The target is a SiaC family regulatory phosphoprotein domain-containing protein from Bacteroidales.

Target sequence: MDKLFWEGTETTPQVLLDPESQKYEIKGRSFPEDPVEFYQPIFEWIDNNLPEIDHKIIMDMYIEYFNSSSNRMILLIMKKLEEHLMHGKDIHIKWNYDDEEVLGDGQMYSSLIKIPFELNEVSV

Starting minibinder sequence: MSEEERERLERIAEALRRILEEQLDEILEAIQDPDASEDELKFLAEAFDATLKVYAELMERLEEQ

Structure prediction before any mutation:
């Protein structure tokens, strides 16, 4: 099982997928110039690593801003996780928000994806 | 809104949700397919965005009531 880690930038979120620490985080702002290129390694990581994980996975997400192309990629990530949930993996999503727009995005995703969601208000 | 109008909007939302699920499956398959063209990916993404916009607006109306 491999660790995946990138530091966030002004236009891309921090990504941490680490089975050893059991931390699974996507946090920051997302409007990469090439969203497929940026997010593709996460899809590959999920398919290559989740089959070997036996603990509960909480995907901890805090996306302060994202454009429509990132929205699609985030939904596709959630859809990929849902495939593994349907095959017996214990997966939850923690959606952090600090305003009504981000809350609304989480509520919408929760209506489209069968993974259990926790909508968590972040104090500033 | 009336109870009848809410039920109609809920049925439309359910139909849009099924369409969105199918569109996400198509996009996920296409990004993994080495033979898929950039034009095909663009078409699928634009169709999904249009459907999602309508769905999001509908869900806002249902939540306000």

All structures and outcomes here are computed rather than measured, with each mutation's effect inferred from how a structure prediction model rates the interface.

What does E21→Y, in the binder's first helix, do to the starting design? The variant ranks lower. The original glutamate only grazes target L112, and with tyrosine the binder cannot be placed reliably on the target. A bulky ring may fit poorly here, but the contacts do not establish why. The starting design remains the parent sequence, on which the next round builds.

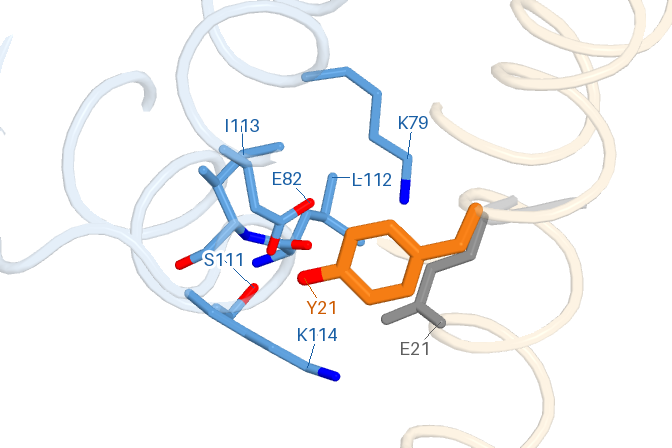
E21→Y is overlaid on the parent's pose near target K79, L112 and I113, with the old side chain gray, the new one orange and target residues blue. Here and below, any dashes link polar atoms that lie close in one sampled model; a bond that most other predictions lack is treated as absent in the text.

How does the binder fare with A56→R in its second helix? It is predicted to bind more tightly. Alanine scarcely reaches target M108, whereas the long, positively charged arginine forms a salt bridge with target D105, a plausible source of the gain. Elsewhere, binder E21 gains a salt bridge with target K79, and binder I31 settles against target M73. R56 joins the parent sequence.

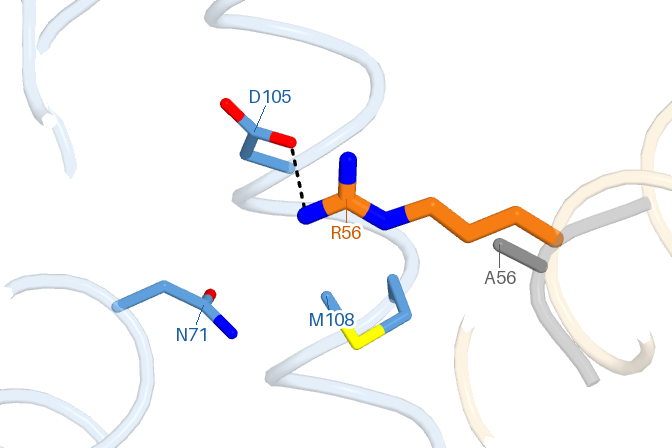
A56→R is shown with target N71, D105 and M108.

Does it matter if L28→I rearranges a side chain in the first helix? Yes, the design ranks lower, and leucine stays. Binder L28 lay against target F43 at the start, though in the parent it only brushes target L76. The isoleucine variant has no dependable binding pose. Isoleucine branches closer to the backbone, which may suit this helical site less well despite the equal size.

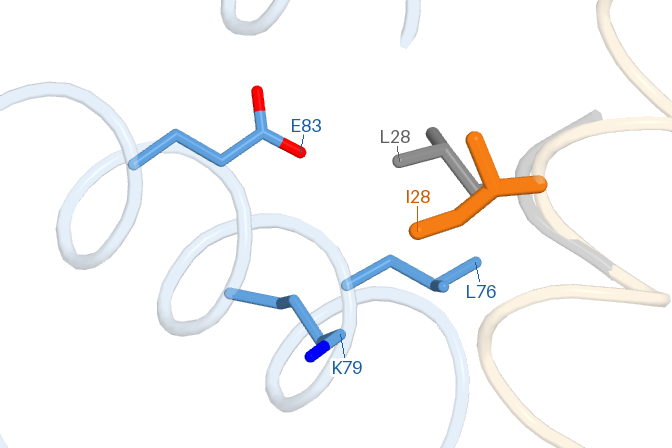
L28→I is shown with target L76, K79 and E83.

What follows from D25→W, also in the first helix? Predicted binding is much weaker, so the mutation is dropped. Binder D25 has no stable target contact in the parent, although it paired with target K79 in the starting design. With tryptophan, the binder's placement is uncertain. A large ring may be unwelcome among charged neighbors, but the parent's contacts do not explain so large a fall.

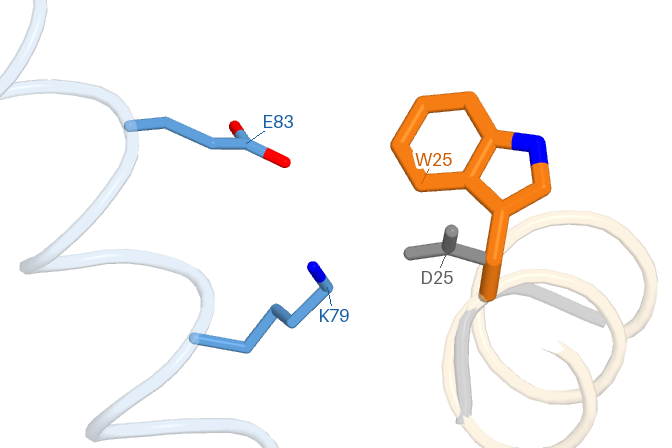
D25→W is overlaid on the parent's pose beside target K79 and E83.

What happens when E21→Y + I31→L alter the first helix together? The pair ranks far lower, and neither is kept. In the parent, binder E21 lies along target K79 and pairs with its charge, while binder I31 makes hydrophobic contact with target V36 and M73. The variant yields no trustworthy pose. Tyrosine at 21 was already unfavorable in an earlier background, so this round cannot tell us what leucine at 31 would do alone.

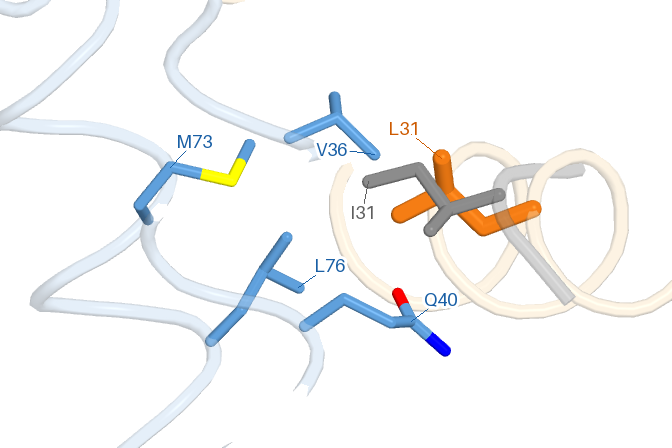
I31→L is overlaid on the parent's pose among target V36, Q40, M73 and L76.

And how do F48→L + R56→Y play out in the second helix? This design is predicted to bind much more weakly. Binder F48 rests against target R72 and L75, and binder R56 pairs with target D105. Leucine offers less packing surface and tyrosine has no positive charge, so either could contribute, but the variant's pose is too uncertain to show how. The parent sequence is unchanged.

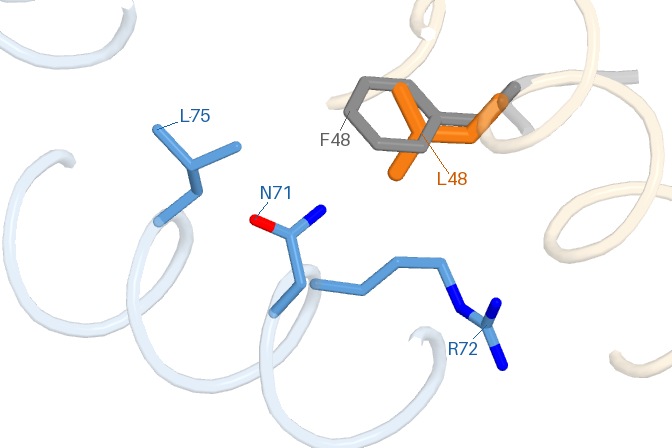
F48→L is overlaid on the parent's pose next to target N71, R72 and L75.

Where does D49→Y, in the middle of the second helix, leave the design? It ranks far lower and is set aside. The negative charge of binder D49 forms a salt bridge with target R72. Tyrosine removes that charge and adds bulk, and no reliable complex emerges. Either change could be responsible.

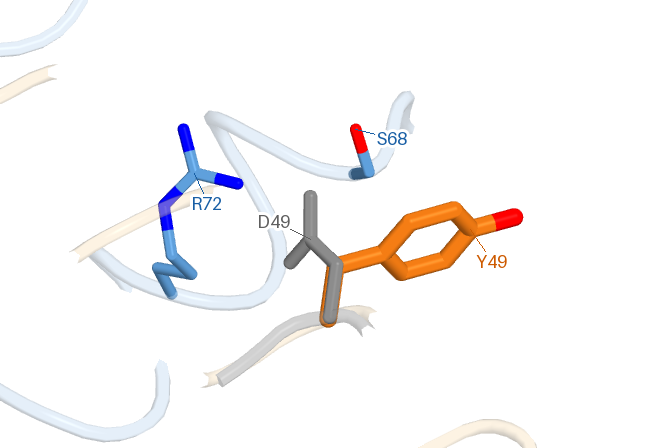
D49→Y is overlaid on the parent's pose by target S68 and R72.

What is the effect of Y55→I + R56→Q, at adjacent positions in the second helix? Binding is predicted to be much weaker, and the parent sequence stands. Binder Y55 covers target M108 and L112 and hydrogen-bonds to target S111. Isoleucine cannot make that side-chain bond, and neutral glutamine cannot reproduce the salt bridge from binder R56 to target D105. The variant has no clear placement, and the cost cannot be divided between the mutations.

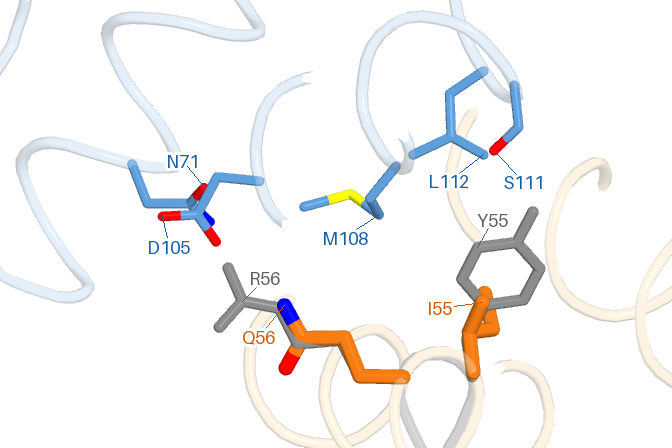
Y55→I + R56→Q are overlaid on the parent's pose with target D105, M108, S111 and L112.

How does a small polar residue do in the second helix, with D49→S? The variant ranks far lower, so aspartate stays. Serine cannot form the salt bridge with target R72, and the binder again lacks a dependable pose. Since both a small and a large neutral replacement fare badly, lost charge is a likelier explanation than crowding.

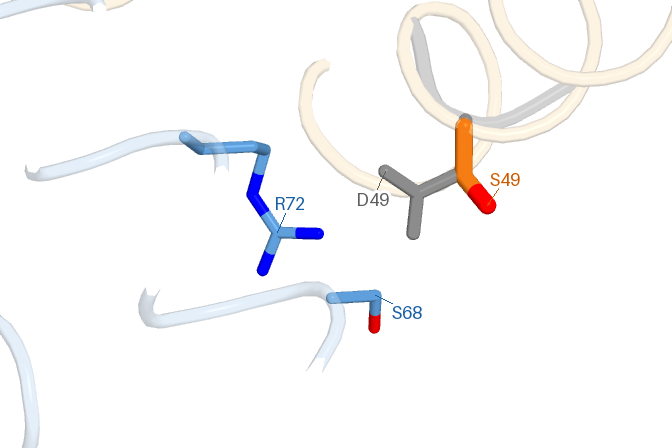
D49→S is overlaid on the parent's pose by target S68 and R72.

What does Y55→L do on its own in the second helix? The ranking is about the same, and the parent sequence keeps tyrosine. Leucine still meets target M108 but gives up the contact with target L112 and the hydrogen bond to target S111. The salt bridge between binder E21 and target K79 also disappears. These interactions appear dispensable here, perhaps because leucine suits a helix and preserves some hydrophobic packing.

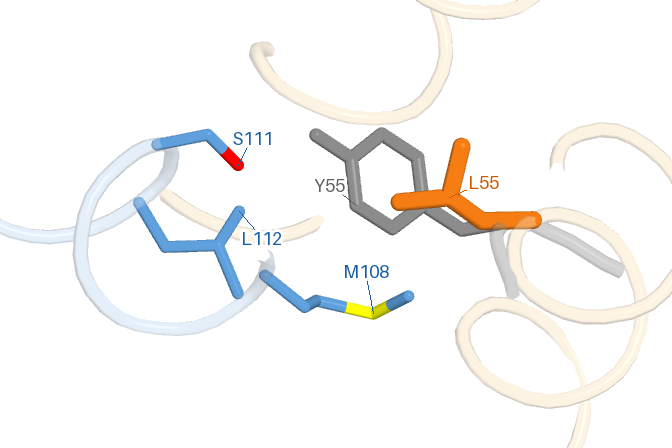
Y55→L is shown with target M108, S111 and L112.

How does the first helix respond to E21→P? The design is predicted to bind much more weakly and is discarded. Binder E21 offers target K79 both packing and an opposite charge, while the proline variant cannot be positioned with confidence. The previous round lost that salt bridge with little effect, so a likelier cause is the backbone: proline lacks the amide hydrogen used in helical hydrogen bonds and may distort the helix.

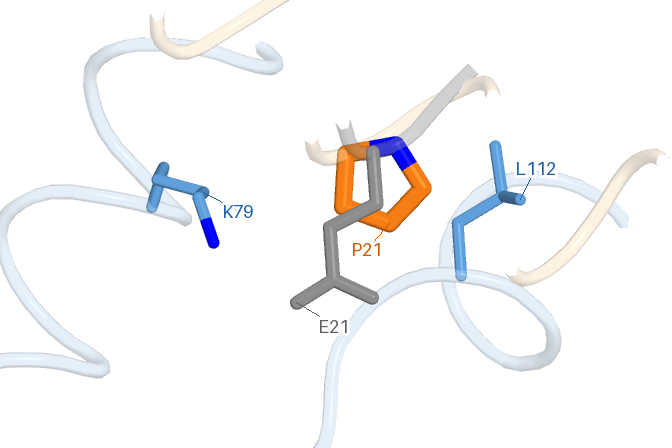
E21→P is overlaid on the parent's pose near target K79 and L112.

What comes of adding a hydroxyl in the second helix through F48→Y? The result ranks lower, and phenylalanine is retained. Binder F48 contacts target R72 and L75, but tyrosine keeps only R72. Binder R17 gains contact with target S111 and binder L28 with target F43, while binder E21 loses its salt bridge to target K79. The polar hydroxyl may shift the ring away from the nonpolar target L75.

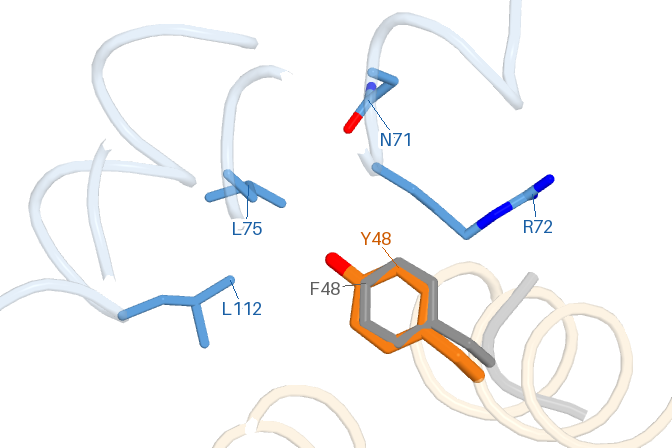
F48→Y is shown with target N71, R72, L75 and L112.

How does L24→M, in the first helix, compare with the parent sequence? It ranks higher. Leucine sits against target L75 and L76, whereas methionine lies against L76 and K79. New packing also appears between binder I27 and target L76, binder L28 and target F43, and binder L52 and target L75. A flexible, unbranched and still hydrophobic side chain may let both helices seat more closely. M24 is carried forward.

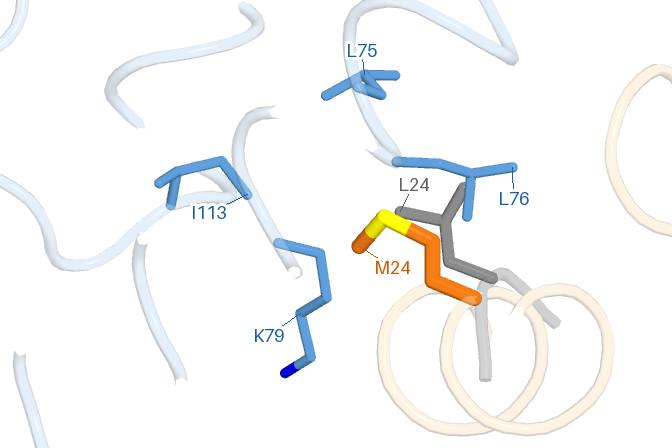
L24→M is shown with target L75, L76, K79 and I113.

What do two larger residues in the second helix, A45→Q + L52→Y, bring? Together they are predicted to make the design bind more tightly. Glutamine keeps alanine's contact with target R72 and adds a hydrogen bond to it. At binder position 52, leucine met target L75 and M108, and tyrosine now spans target N71, L75 and L112. Binder M24 also gains target L75 and binder M59 gains target M108, though binder L28 leaves target F43. The polar bond and the broader ring could each help, and both enter the parent sequence without being tested apart.

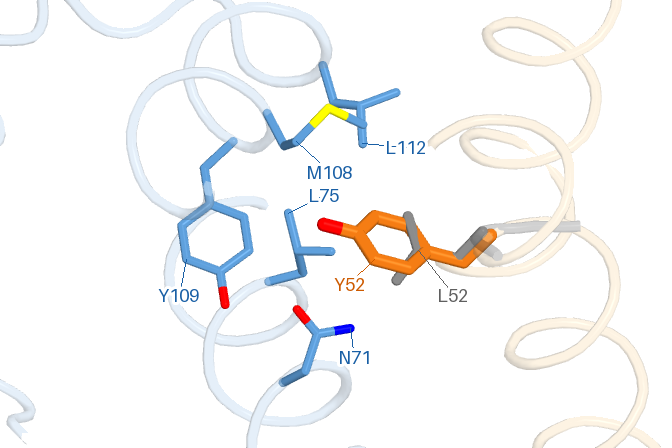
L52→Y is shown with target N71, L75, M108, Y109 and L112.

What about A36→V + M59→F, in the binder's loop and second helix respectively? This pair ranks higher and is adopted. Binder position 36 has no lasting target contact before or after. At 59, methionine touched target M108, while phenylalanine spreads across target Q107, M108 and S111. Binder L28 also gains packing with target F43 and K80, and binder Y52 hydrogen-bonds to target N71. The contacts point toward the ring's wider coverage, but an effect of valine on the loop cannot be excluded.

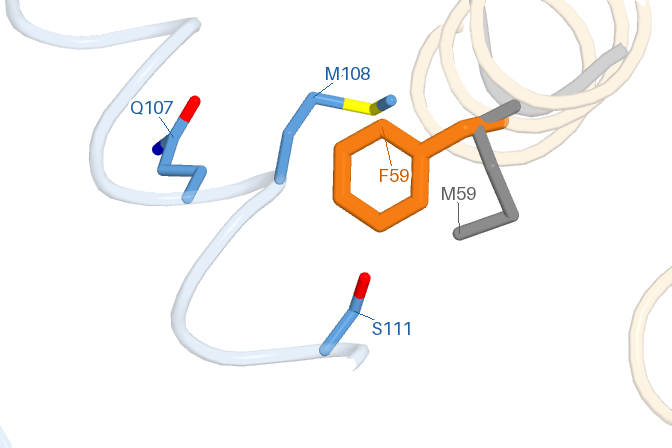
M59→F is shown with target Q107, M108 and S111.

How does shortening two first-helix side chains, E21→S + Q32→A, turn out? Predicted binding is tighter, and both mutations pass into the parent sequence. Serine replaces glutamate's salt bridge to target K79 with a hydrogen bond. Binder Q32 only skimmed target D47 and K80, and alanine makes no consistent contact. A compact polar group may suit target K79, or alanine may steady the helix, but the round isolates neither effect.

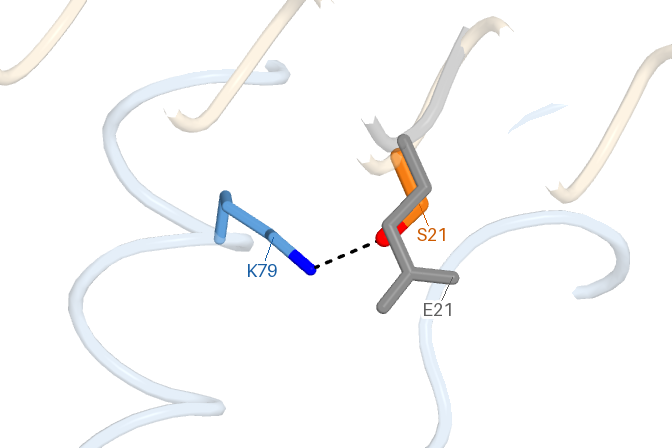
E21→S is shown with target K79.

What happens when M24→Q puts a polar side chain of similar length in the first helix? The design ranks far lower, so methionine stays. Binder M24 nestles against target L75, L76 and K79. Glutamine still touches L76 and K79 and hydrogen-bonds to the backbone of L75. Although binder D49 gains packing with target R72, binder L20, I27 and L28 lose their contacts with target L112, L76 and K79 respectively. The new bond probably cannot repay the cost of placing an amide in a hydrophobic patch and loosening the packing around it.

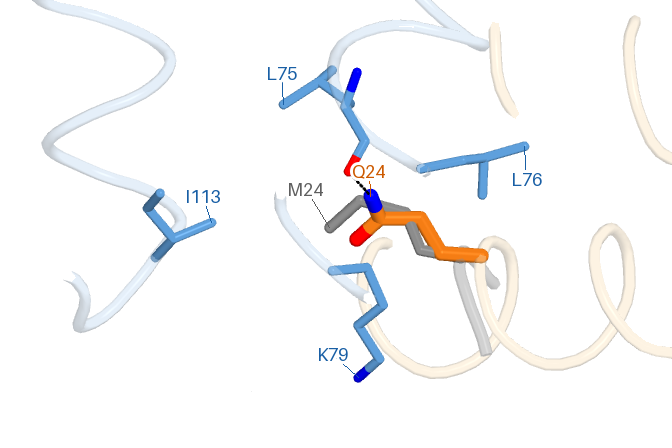
M24→Q is shown with target L75, L76, K79 and I113.

Where do D25→N + R56→K, one in each helix, place the design? It ranks about level with the parent sequence, which is kept. Binder D25 now forms a salt bridge with target K79 but also sits near the negative target E83. Asparagine only grazes both, perhaps removing an attraction and a repulsion together. Binder R56 by this stage leans on target M108 instead of pairing with target D105, and lysine does likewise. The mutations could each be neutral or could offset one another.

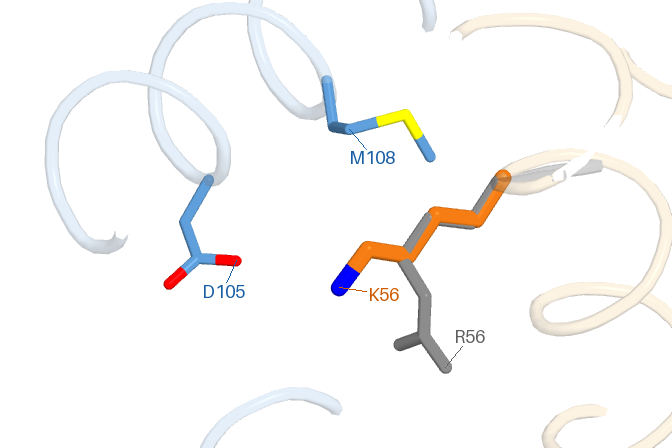
R56→K is shown with target D105 and M108.

The best design overall carries E21→S + L24→M + Q32→A + A36→V + A45→Q + L52→Y + A56→R + M59→F. It ranks far higher than the starting design, and its interface is predicted with confidence.

Final sequence: MSEEERERLERIAEALRRILSEQMDEILEAIADPDVSEDELKFLQEAFDATYKVYRELFERLEEQ

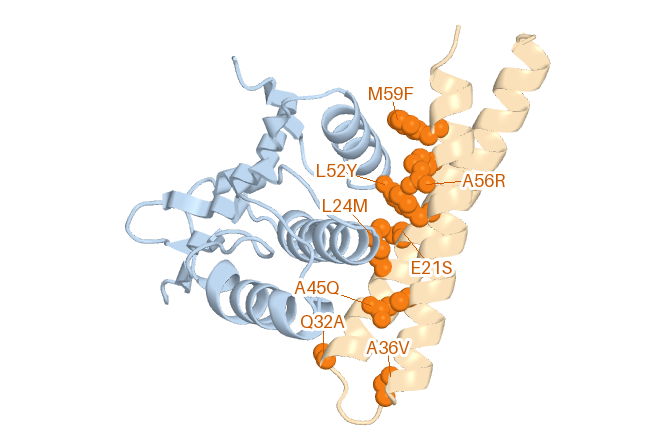
The whole final complex is shown with the target pale blue, the binder pale orange and the side chains that differ from the start as orange spheres.

Against this target, the predictions favor broad hydrophobic packing from both helices, supported by well-placed polar groups. On the first helix, they favor a flexible nonpolar methionine at binder position 24, against target L75, L76 and K79. Binder L20 extends the packing to target L112, and binder I27, L28 and I31 cover the region around target F43 and L76. Target K79 takes polar partners, with serine at binder position 21 favored in combination with alanine at 32, and aspartate at 25.

On the second helix, the predictions favor surrounding target R72 with a negative charge at binder position 49, phenylalanine at 48 and glutamine at 45. Binder Y52 and F59 lay aromatic rings over the surface around target L75, M108 and L112, although these two, like Q45, were tested only in paired mutations. Binder position 55 accepts tyrosine or leucine, and 56 appears to suit a long, positively charged side chain near target D105 and M108.

The predictions most strongly disfavor neutral replacements for binder D49, glutamine at 24, proline at 21 and tryptophan at 25. They also weigh against tyrosine at 21 or 48 and isoleucine at 28.